A binder for this site on the BolA family transcriptional regulator from Nitrospinota has to match a chemically mixed surface. Hydrophobic side chains lie among charged and polar ones on the target's helices, beside strands and loops that carry several histidines. Burying nonpolar surface is generally favorable, whereas burying a polar group costs energy unless it finds a partner.

Target sequence: MDTVEVIDKVLKEKISADYVEIIDDSHLHRGHKAAGGGGHYSIKVVSKQFENVDLINCMRMVYSALDDQINGQPKLIHALQIKAYTPSQWAEAH

Starting minibinder, 92 residues: SAAAARRMARQVRLVLQFMIEYAANKIQKMIASGTPVEDQLDYLDDKKEEILNFLDQYRDQMSPEDYARIRQMILDNADFLREMIEEAAANQ

Predicted starting complex, target first:
Amino acid sequence: MDTVEVIDKVLKEKISADYVEIIDDSHLHRGHKAAGGGGHYSIKVVSKQFENVDLINCMRMVYSALDDQINGQPKLIHALQIKAYTPSQWAEAH
Amino acid sequence: SAAAARRMARQVRLVLQFMIEYAANKIQKMIASGTPVEDQLDYLDDKKEEILNFLDQYRDQMSPEDYARIRQMILDNADFLREMIEEAAANQ
Repeated sequence: MDTVEVIDKVLKEKISADYVEIIDDSHLHRGHKAAGGGGHYSIKVVSKQFENVDLINCMRMVYSALDDQINGQPKLIHALQIKAYTPSQWAEAH
Repeated sequence: SAAAARRMARQVRLVLQFMIEYAANKIQKMIASGTPVEDQLDYLDDKKEEILNFLDQYRDQMSPEDYARIRQMILDNADFLREMIEEAAANQ
């Protein structure tokens, strides 16, 4: 299972994501080695669990859900860009 | 409204502090494990970009003064982490 599929599965399982959009940005950073491996990913994640949750706690939820991928063996994620949306916020932006 | 913009700046600053602390902890682990200095600096550069991009997502939702202050906080923290990496390397 590739890293994009792993991120999608983890966010859907751990934070009940309704939709996850993942861009692998690793090609933009091929000029230097990622320490201990892992890629660069931009993630948009939509979940009802973000309703009435402030921004810091939404970010903590995403980082906590992906902890094994960021800090585990093998390390799958080196760098993240994250944007969290409620379903309403997603619908207004898209 | 000015009040909503100030509230957004505070929320963003909290997230950025979290991201900076997360990166600092990872750098300290890399130092302790003997990761090459070049890889530590590459990680810092990648995280600095990630953190600045997060701030820029909210630029239009805060005052220019708050944006500039928060941006400077990020730059100051990146400089501090760079110095920490370089000092650790010099002492090895």

All structures and binding outcomes here come from computation, not from experiment. Each trial makes one substitution in the binder and is compared with the parent, the best design up to that point.

## Trial 1: position 15

What does Val15→Phe do in the binder's first helix?

Result: It is predicted to weaken binding greatly. Val15 nestles against target Leu55, Ile56 and Met59, whereas the Phe variant yields no reliable bound model. The ring is probably too large for that space.

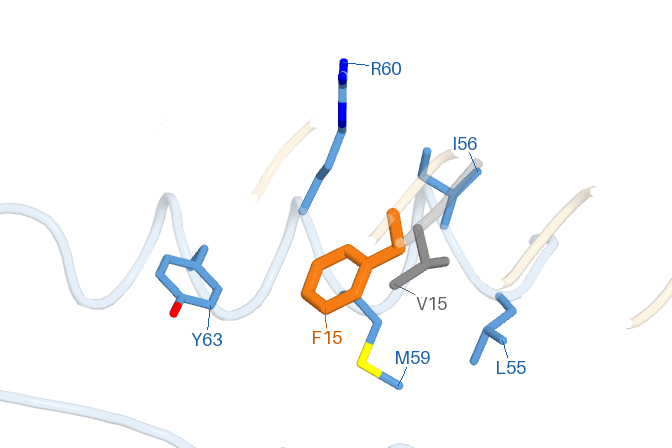
Val15→Phe, with the old side chain gray, the new one orange, and target residues including Leu55, Ile56 and Met59 blue. These views use one predicted model apiece and draw its polar contacts as dashes; a bond that most other predictions lack is treated as absent in the text.

## Trial 2: position 22

How does Tyr22→Trp fare, further along the same helix?

Result: The substitution is expected to hurt badly. Both rings lie against target Tyr63 and Ile70, but Trp loses the hydrogen bond to target Asn71. Tyrosine's hydroxyl or its slimmer shape seems to matter.

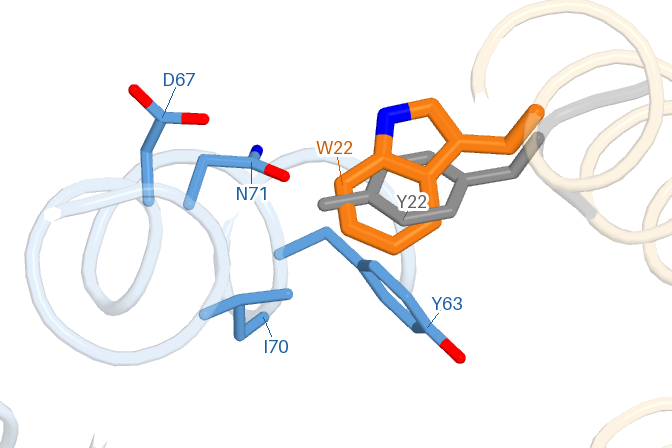
Tyr22→Trp beside target Tyr63, Asp67, Ile70 and Asn71.

## Trial 3: position 50

What follows from Glu50→Tyr in the second helix?

Result: It is predicted to weaken binding. Glu50 hydrogen-bonds to target Tyr63 and the Leu80 backbone. Tyr bonds to target His29 instead and spreads over His40, Ala79, Leu80 and Gln81, while binder Phe54 loses touch with target Leu55. The bulky ring may gain its contacts at the expense of neighboring packing.

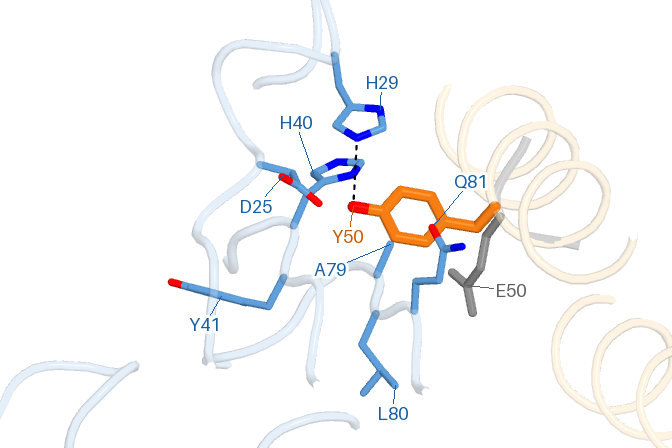
Glu50→Tyr among target His29, His40, Ala79, Leu80 and Gln81.

## Trial 4: position 54

How does the second helix take Phe54→Leu?

Result: This is expected to hurt severely. Phe54 rests on target Leu55 and Met59, and with Leu the binder cannot be placed with confidence. Leucine is also hydrophobic, so the patch appears to need the ring's size or flat shape.

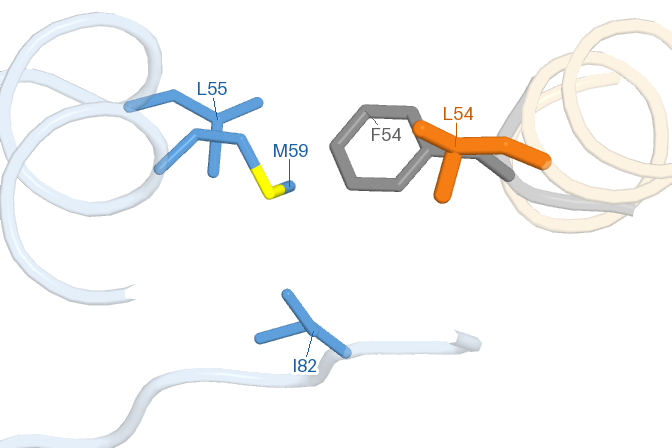
Phe54→Leu near target Leu55, Met59 and Ile82.

## Trial 5: position 47

What happens when Lys47→Gln removes a charge from the second helix?

Result: The change is expected to help, and it is carried forward. Both residues hydrogen-bond to the backbone of target His78. Elsewhere, binder Lys26 gains a bond to the target's Ile70 backbone, while binder Glu50 loses its bonds to target Tyr63 and Leu80. A neutral amide may be cheaper to bury here than lysine's charge.

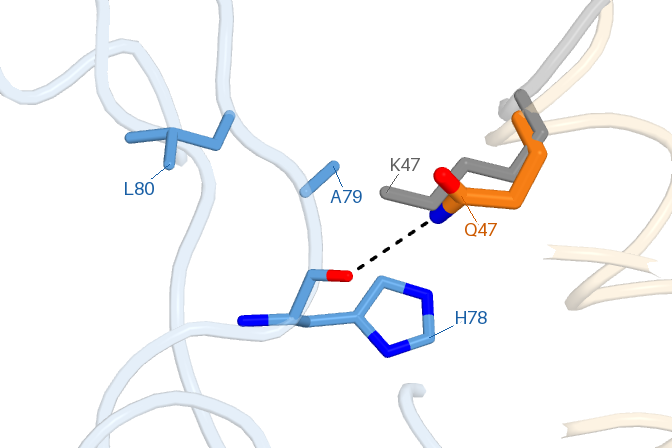
Lys47→Gln alongside target His78, Ala79 and Leu80.

## Trial 6: position 26

What is the effect of Lys26→Leu in the first helix?

Result: It is predicted to strengthen binding, so Leu26 joins Gln47 in the parent. Lys26 hydrogen-bonds to target Asn71 and the Ile70 backbone, but sits near the positive charge of target Lys75. Leu only grazes Ile70 and Asn71, suggesting that relief of repulsion outweighs the lost bonds. Binder Gln11 also gains contact with target Asp54 and bonds to the backbone of Leu55 and Ile56.

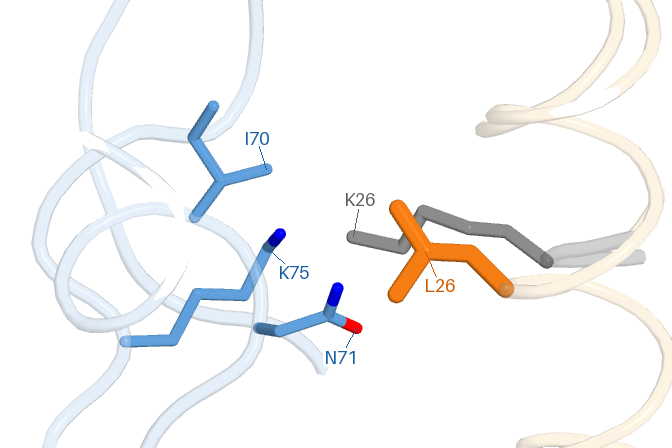
Lys26→Leu next to target Ile70, Asn71 and Lys75.

## Trial 7: position 18

How does a larger ring, Phe18→Trp, fare in the first helix?

Result: It is expected to hurt. Trp touches the same target residues as Phe, namely Ile56, Arg60 and Tyr63, but binder Gln11 loses the contacts it has just gained. The extra bulk may nudge the helix out of position.

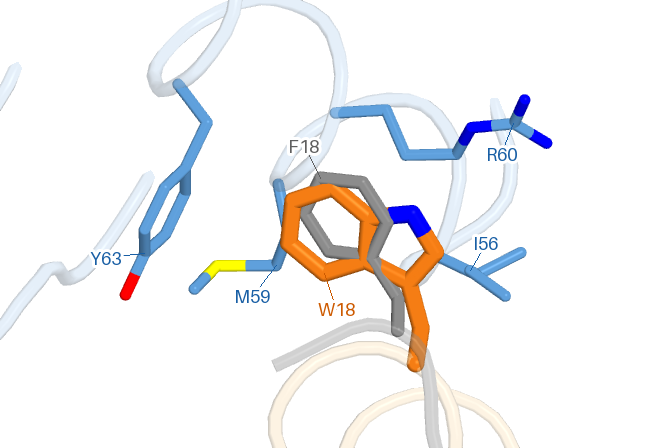
Phe18→Trp with target Ile56, Met59, Arg60 and Tyr63.

## Trial 8: position 39

What comes of Asp39→Leu, early in the second helix?

Result: Predicted binding is about the same, and the parent stays. Either side chain leans on Ala35 in a target loop, so a more hydrophobic residue apparently adds little.

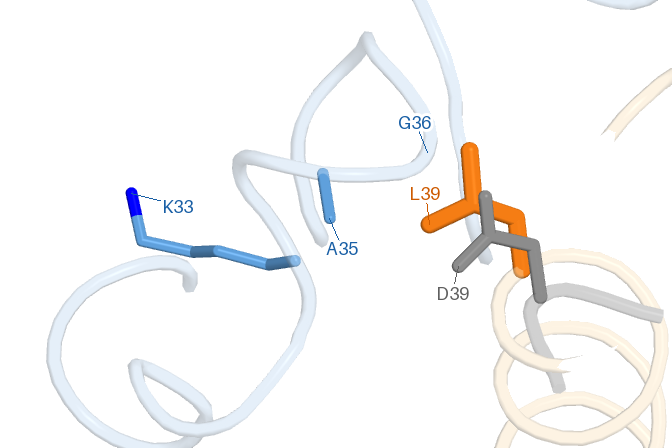
Asp39→Leu by target Lys33, Ala35 and Gly36.

## Trial 9: position 47

What does an aromatic side chain bring in Gln47→Tyr?

Result: The substitution is predicted to weaken binding. Tyr gives up the bond to the target's His78 backbone and only brushes Tyr63. Binder Tyr22 loses its bond to target Asn71, and binder Glu50 trades its hold on target Gln81 for a bond to the Leu80 backbone. A large ring here seems to disturb its surroundings.

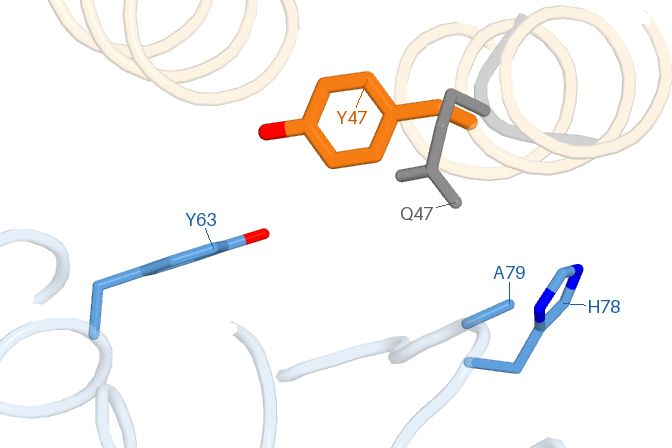
Gln47→Tyr near target Tyr63, His78 and Ala79.

## Trial 10: position 39

How does the small, neutral replacement Asp39→Thr compare?

Result: It is expected neither to help nor to hurt, so Asp39 remains. Contact with target Ala35 fades to a light touch on Ala35 and Gly36, suggesting that this position contributes little.

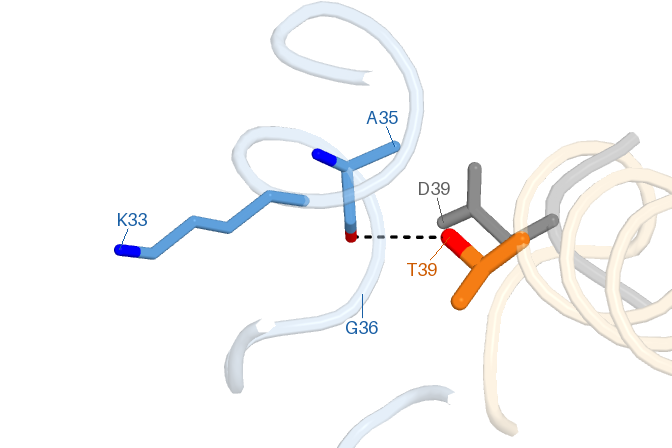
Asp39→Thr beside target Lys33, Ala35 and Gly36.

## Trial 11: position 22

What if Tyr22→Asn swaps the ring for a short amide?

Result: This is predicted to weaken binding sharply. In the current parent, Tyr22 lies against target Tyr63 and Ile70 and hydrogen-bonds to Asp67 and Asn71. Asn keeps only a faint contact with Tyr63, and binder Glu50 loses its bond to target Gln81. The amide is probably too short to reach tyrosine's partners.

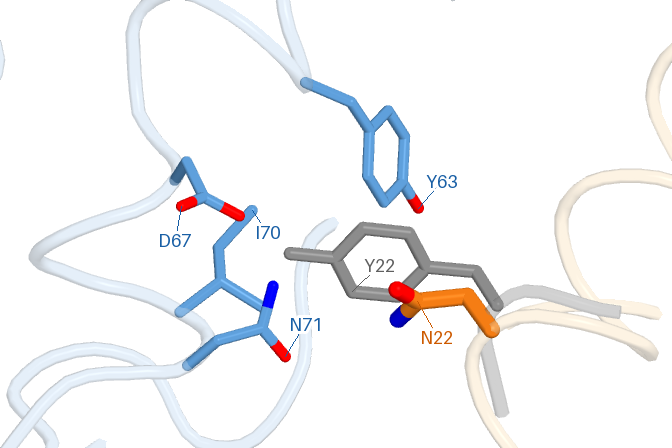
Tyr22→Asn with target Tyr63, Asp67, Ile70 and Asn71.

## Trial 12: position 58

What does Tyr58→Gln do late in the second helix?

Result: It is expected to hurt a great deal. Tyr58 sits against target Leu55, while Gln makes no lasting contact with the target. A flexible polar chain is likely a poor cover for that leucine.

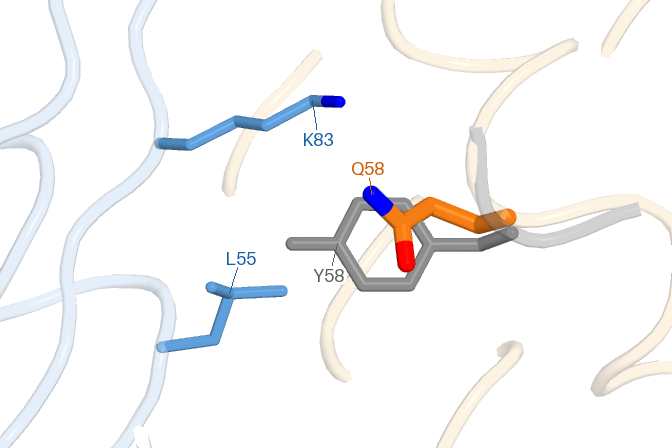
Tyr58→Gln near target Leu55 and Lys83.

## Trial 13: position 54

How does a polar ring, Phe54→His, suit the interface?

Result: His is predicted to weaken binding greatly. Where Phe presses on target Met59, His merely skims Met59, Gln81 and Ile82, and binder Gln11 loses its bond to the target's Ile56 backbone. Taken with the Leu variant, this suggests a need for a ring that is both large and nonpolar.

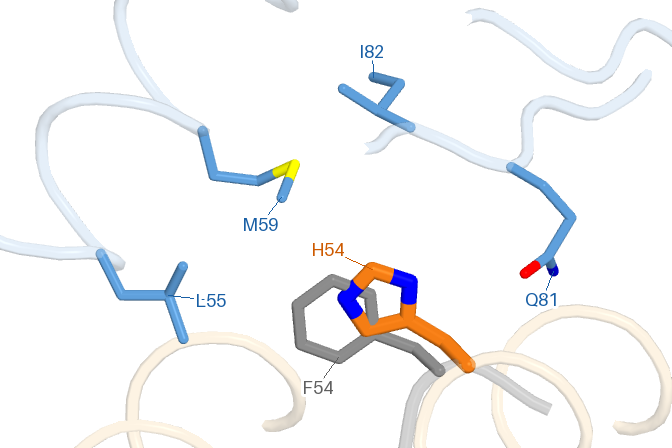
Phe54→His among target Leu55, Met59, Gln81 and Ile82.

## Trial 14: position 22

How does Tyr22→Trp fare in a parent carrying Leu26 and Gln47?

Result: Again it is expected to hurt badly. Trp contacts target Tyr63, Asp67 and Ile70 but loses the hydrogen bonds to Asp67 and Asn71. Binder Gln47 also loses its bond to the target's His78 backbone. The variants at position 22 point to a need for both ring packing and a well-placed hydroxyl.

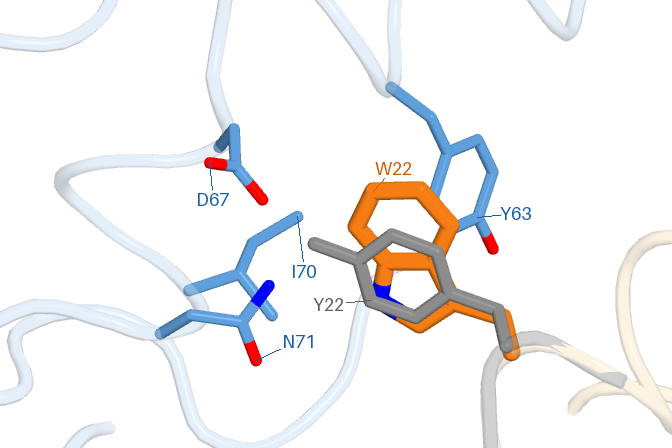
Tyr22→Trp shown against target Tyr63, Asp67, Ile70 and Asn71.

## Trial 15: position 38

What happens when Glu38→Gly removes a side chain from the second helix?

Result: Essentially no change in binding is predicted, and the parent is kept. Neither residue holds a contact with the target, which likely explains the tolerance. Binder Asp46 gains contact with target His32, without evident benefit.

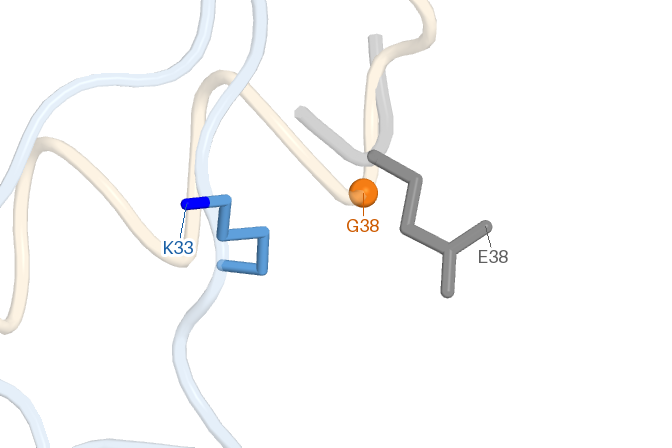
Glu38→Gly with target Lys33.

## Trial 16: position 47

What is the effect of shortening the amide with Gln47→Asn?

Result: Binding is expected to stay about level, and Gln47 is retained. Asn loses the bond to the target's His78 backbone. Meanwhile binder Met19 meets target Tyr63, and binder Glu50 switches a bond from target Gln81 to the Leu80 backbone. Either these shifts compensate, or modest size and neutrality matter more here than the bond itself.

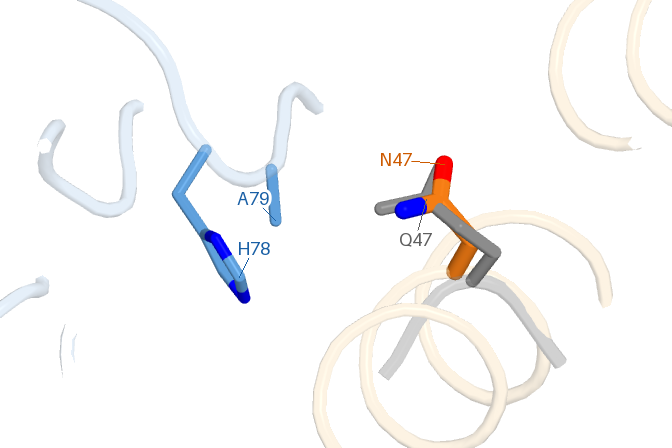
Gln47→Asn beside target His78 and Ala79.

## Trial 17: position 50

How does Glu50→Val fare opposite the target's strand?

Result: Val is predicted to strengthen binding and is carried forward. Glu50 touches target Ala79, Leu80 and Gln81 and hydrogen-bonds to Gln81, whereas Val simply rests against Gln81. Binder Asn53 now bonds to that glutamine, and binder Met19 and Asp46 gain contact with target Tyr63 and His32, respectively. Given the outcome with Tyr, a compact, uncharged residue may let its neighbors settle closer.

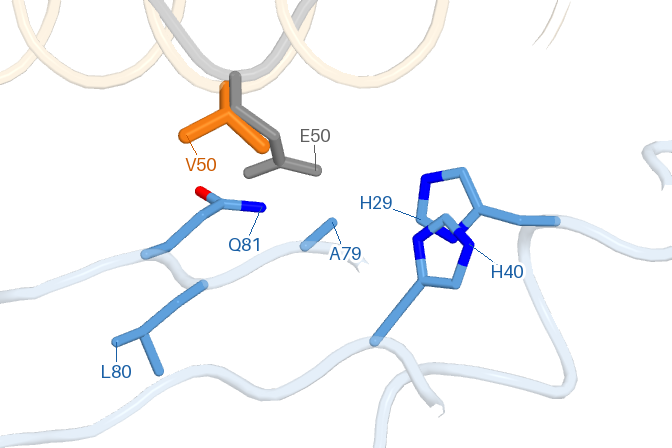
Glu50→Val among target His29, His40, Ala79, Leu80 and Gln81.

## What does this target want from a binder?

The best design combines Lys26→Leu, Lys47→Gln and Glu50→Val, which together are predicted to strengthen binding greatly over the start.

Final sequence: SAAAARRMARQVRLVLQFMIEYAANLIQKMIASGTPVEDQLDYLDDQKEVILNFLDQYRDQMSPEDYARIRQMILDNADFLREMIEEAAANQ

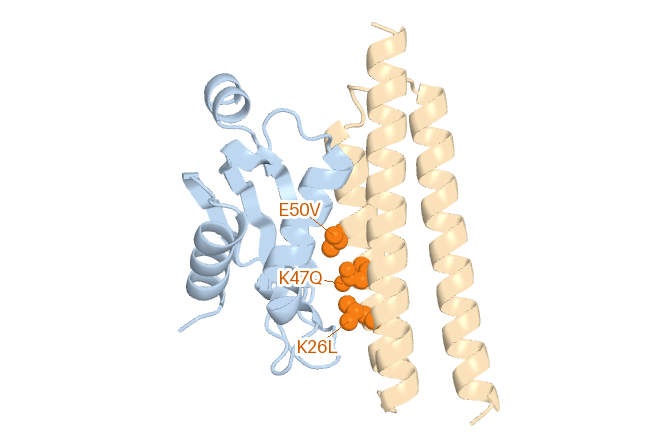
The final complex, with the target pale blue, the binder pale orange, and side chains that differ from the start as orange spheres.

The predictions favor a closely fitted, largely aromatic face against the target's helices. Binder Val15, Phe18, Phe54 and Tyr58 together cover target Leu55, Ile56, Met59 and Tyr63. The preference is for a small hydrophobic residue at 15, phenyl rings at 18 and 54, and a ring over an amide at 58. Binder position 22 favors tyrosine, which combines packing with hydrogen bonds to target Asp67 and Asn71.

Around that core, the models prefer uncharged binder residues of modest size: Leu at 26, Gln or Asn at 47, and Val at 50. Positions 38 and 39 tolerate the substitutions tried. The predictions argue against added bulk at 15, 18, 22, 47 and 50, against smaller or more polar replacements for the rings at 22, 54 and 58, and against a positive charge beside target Lys75.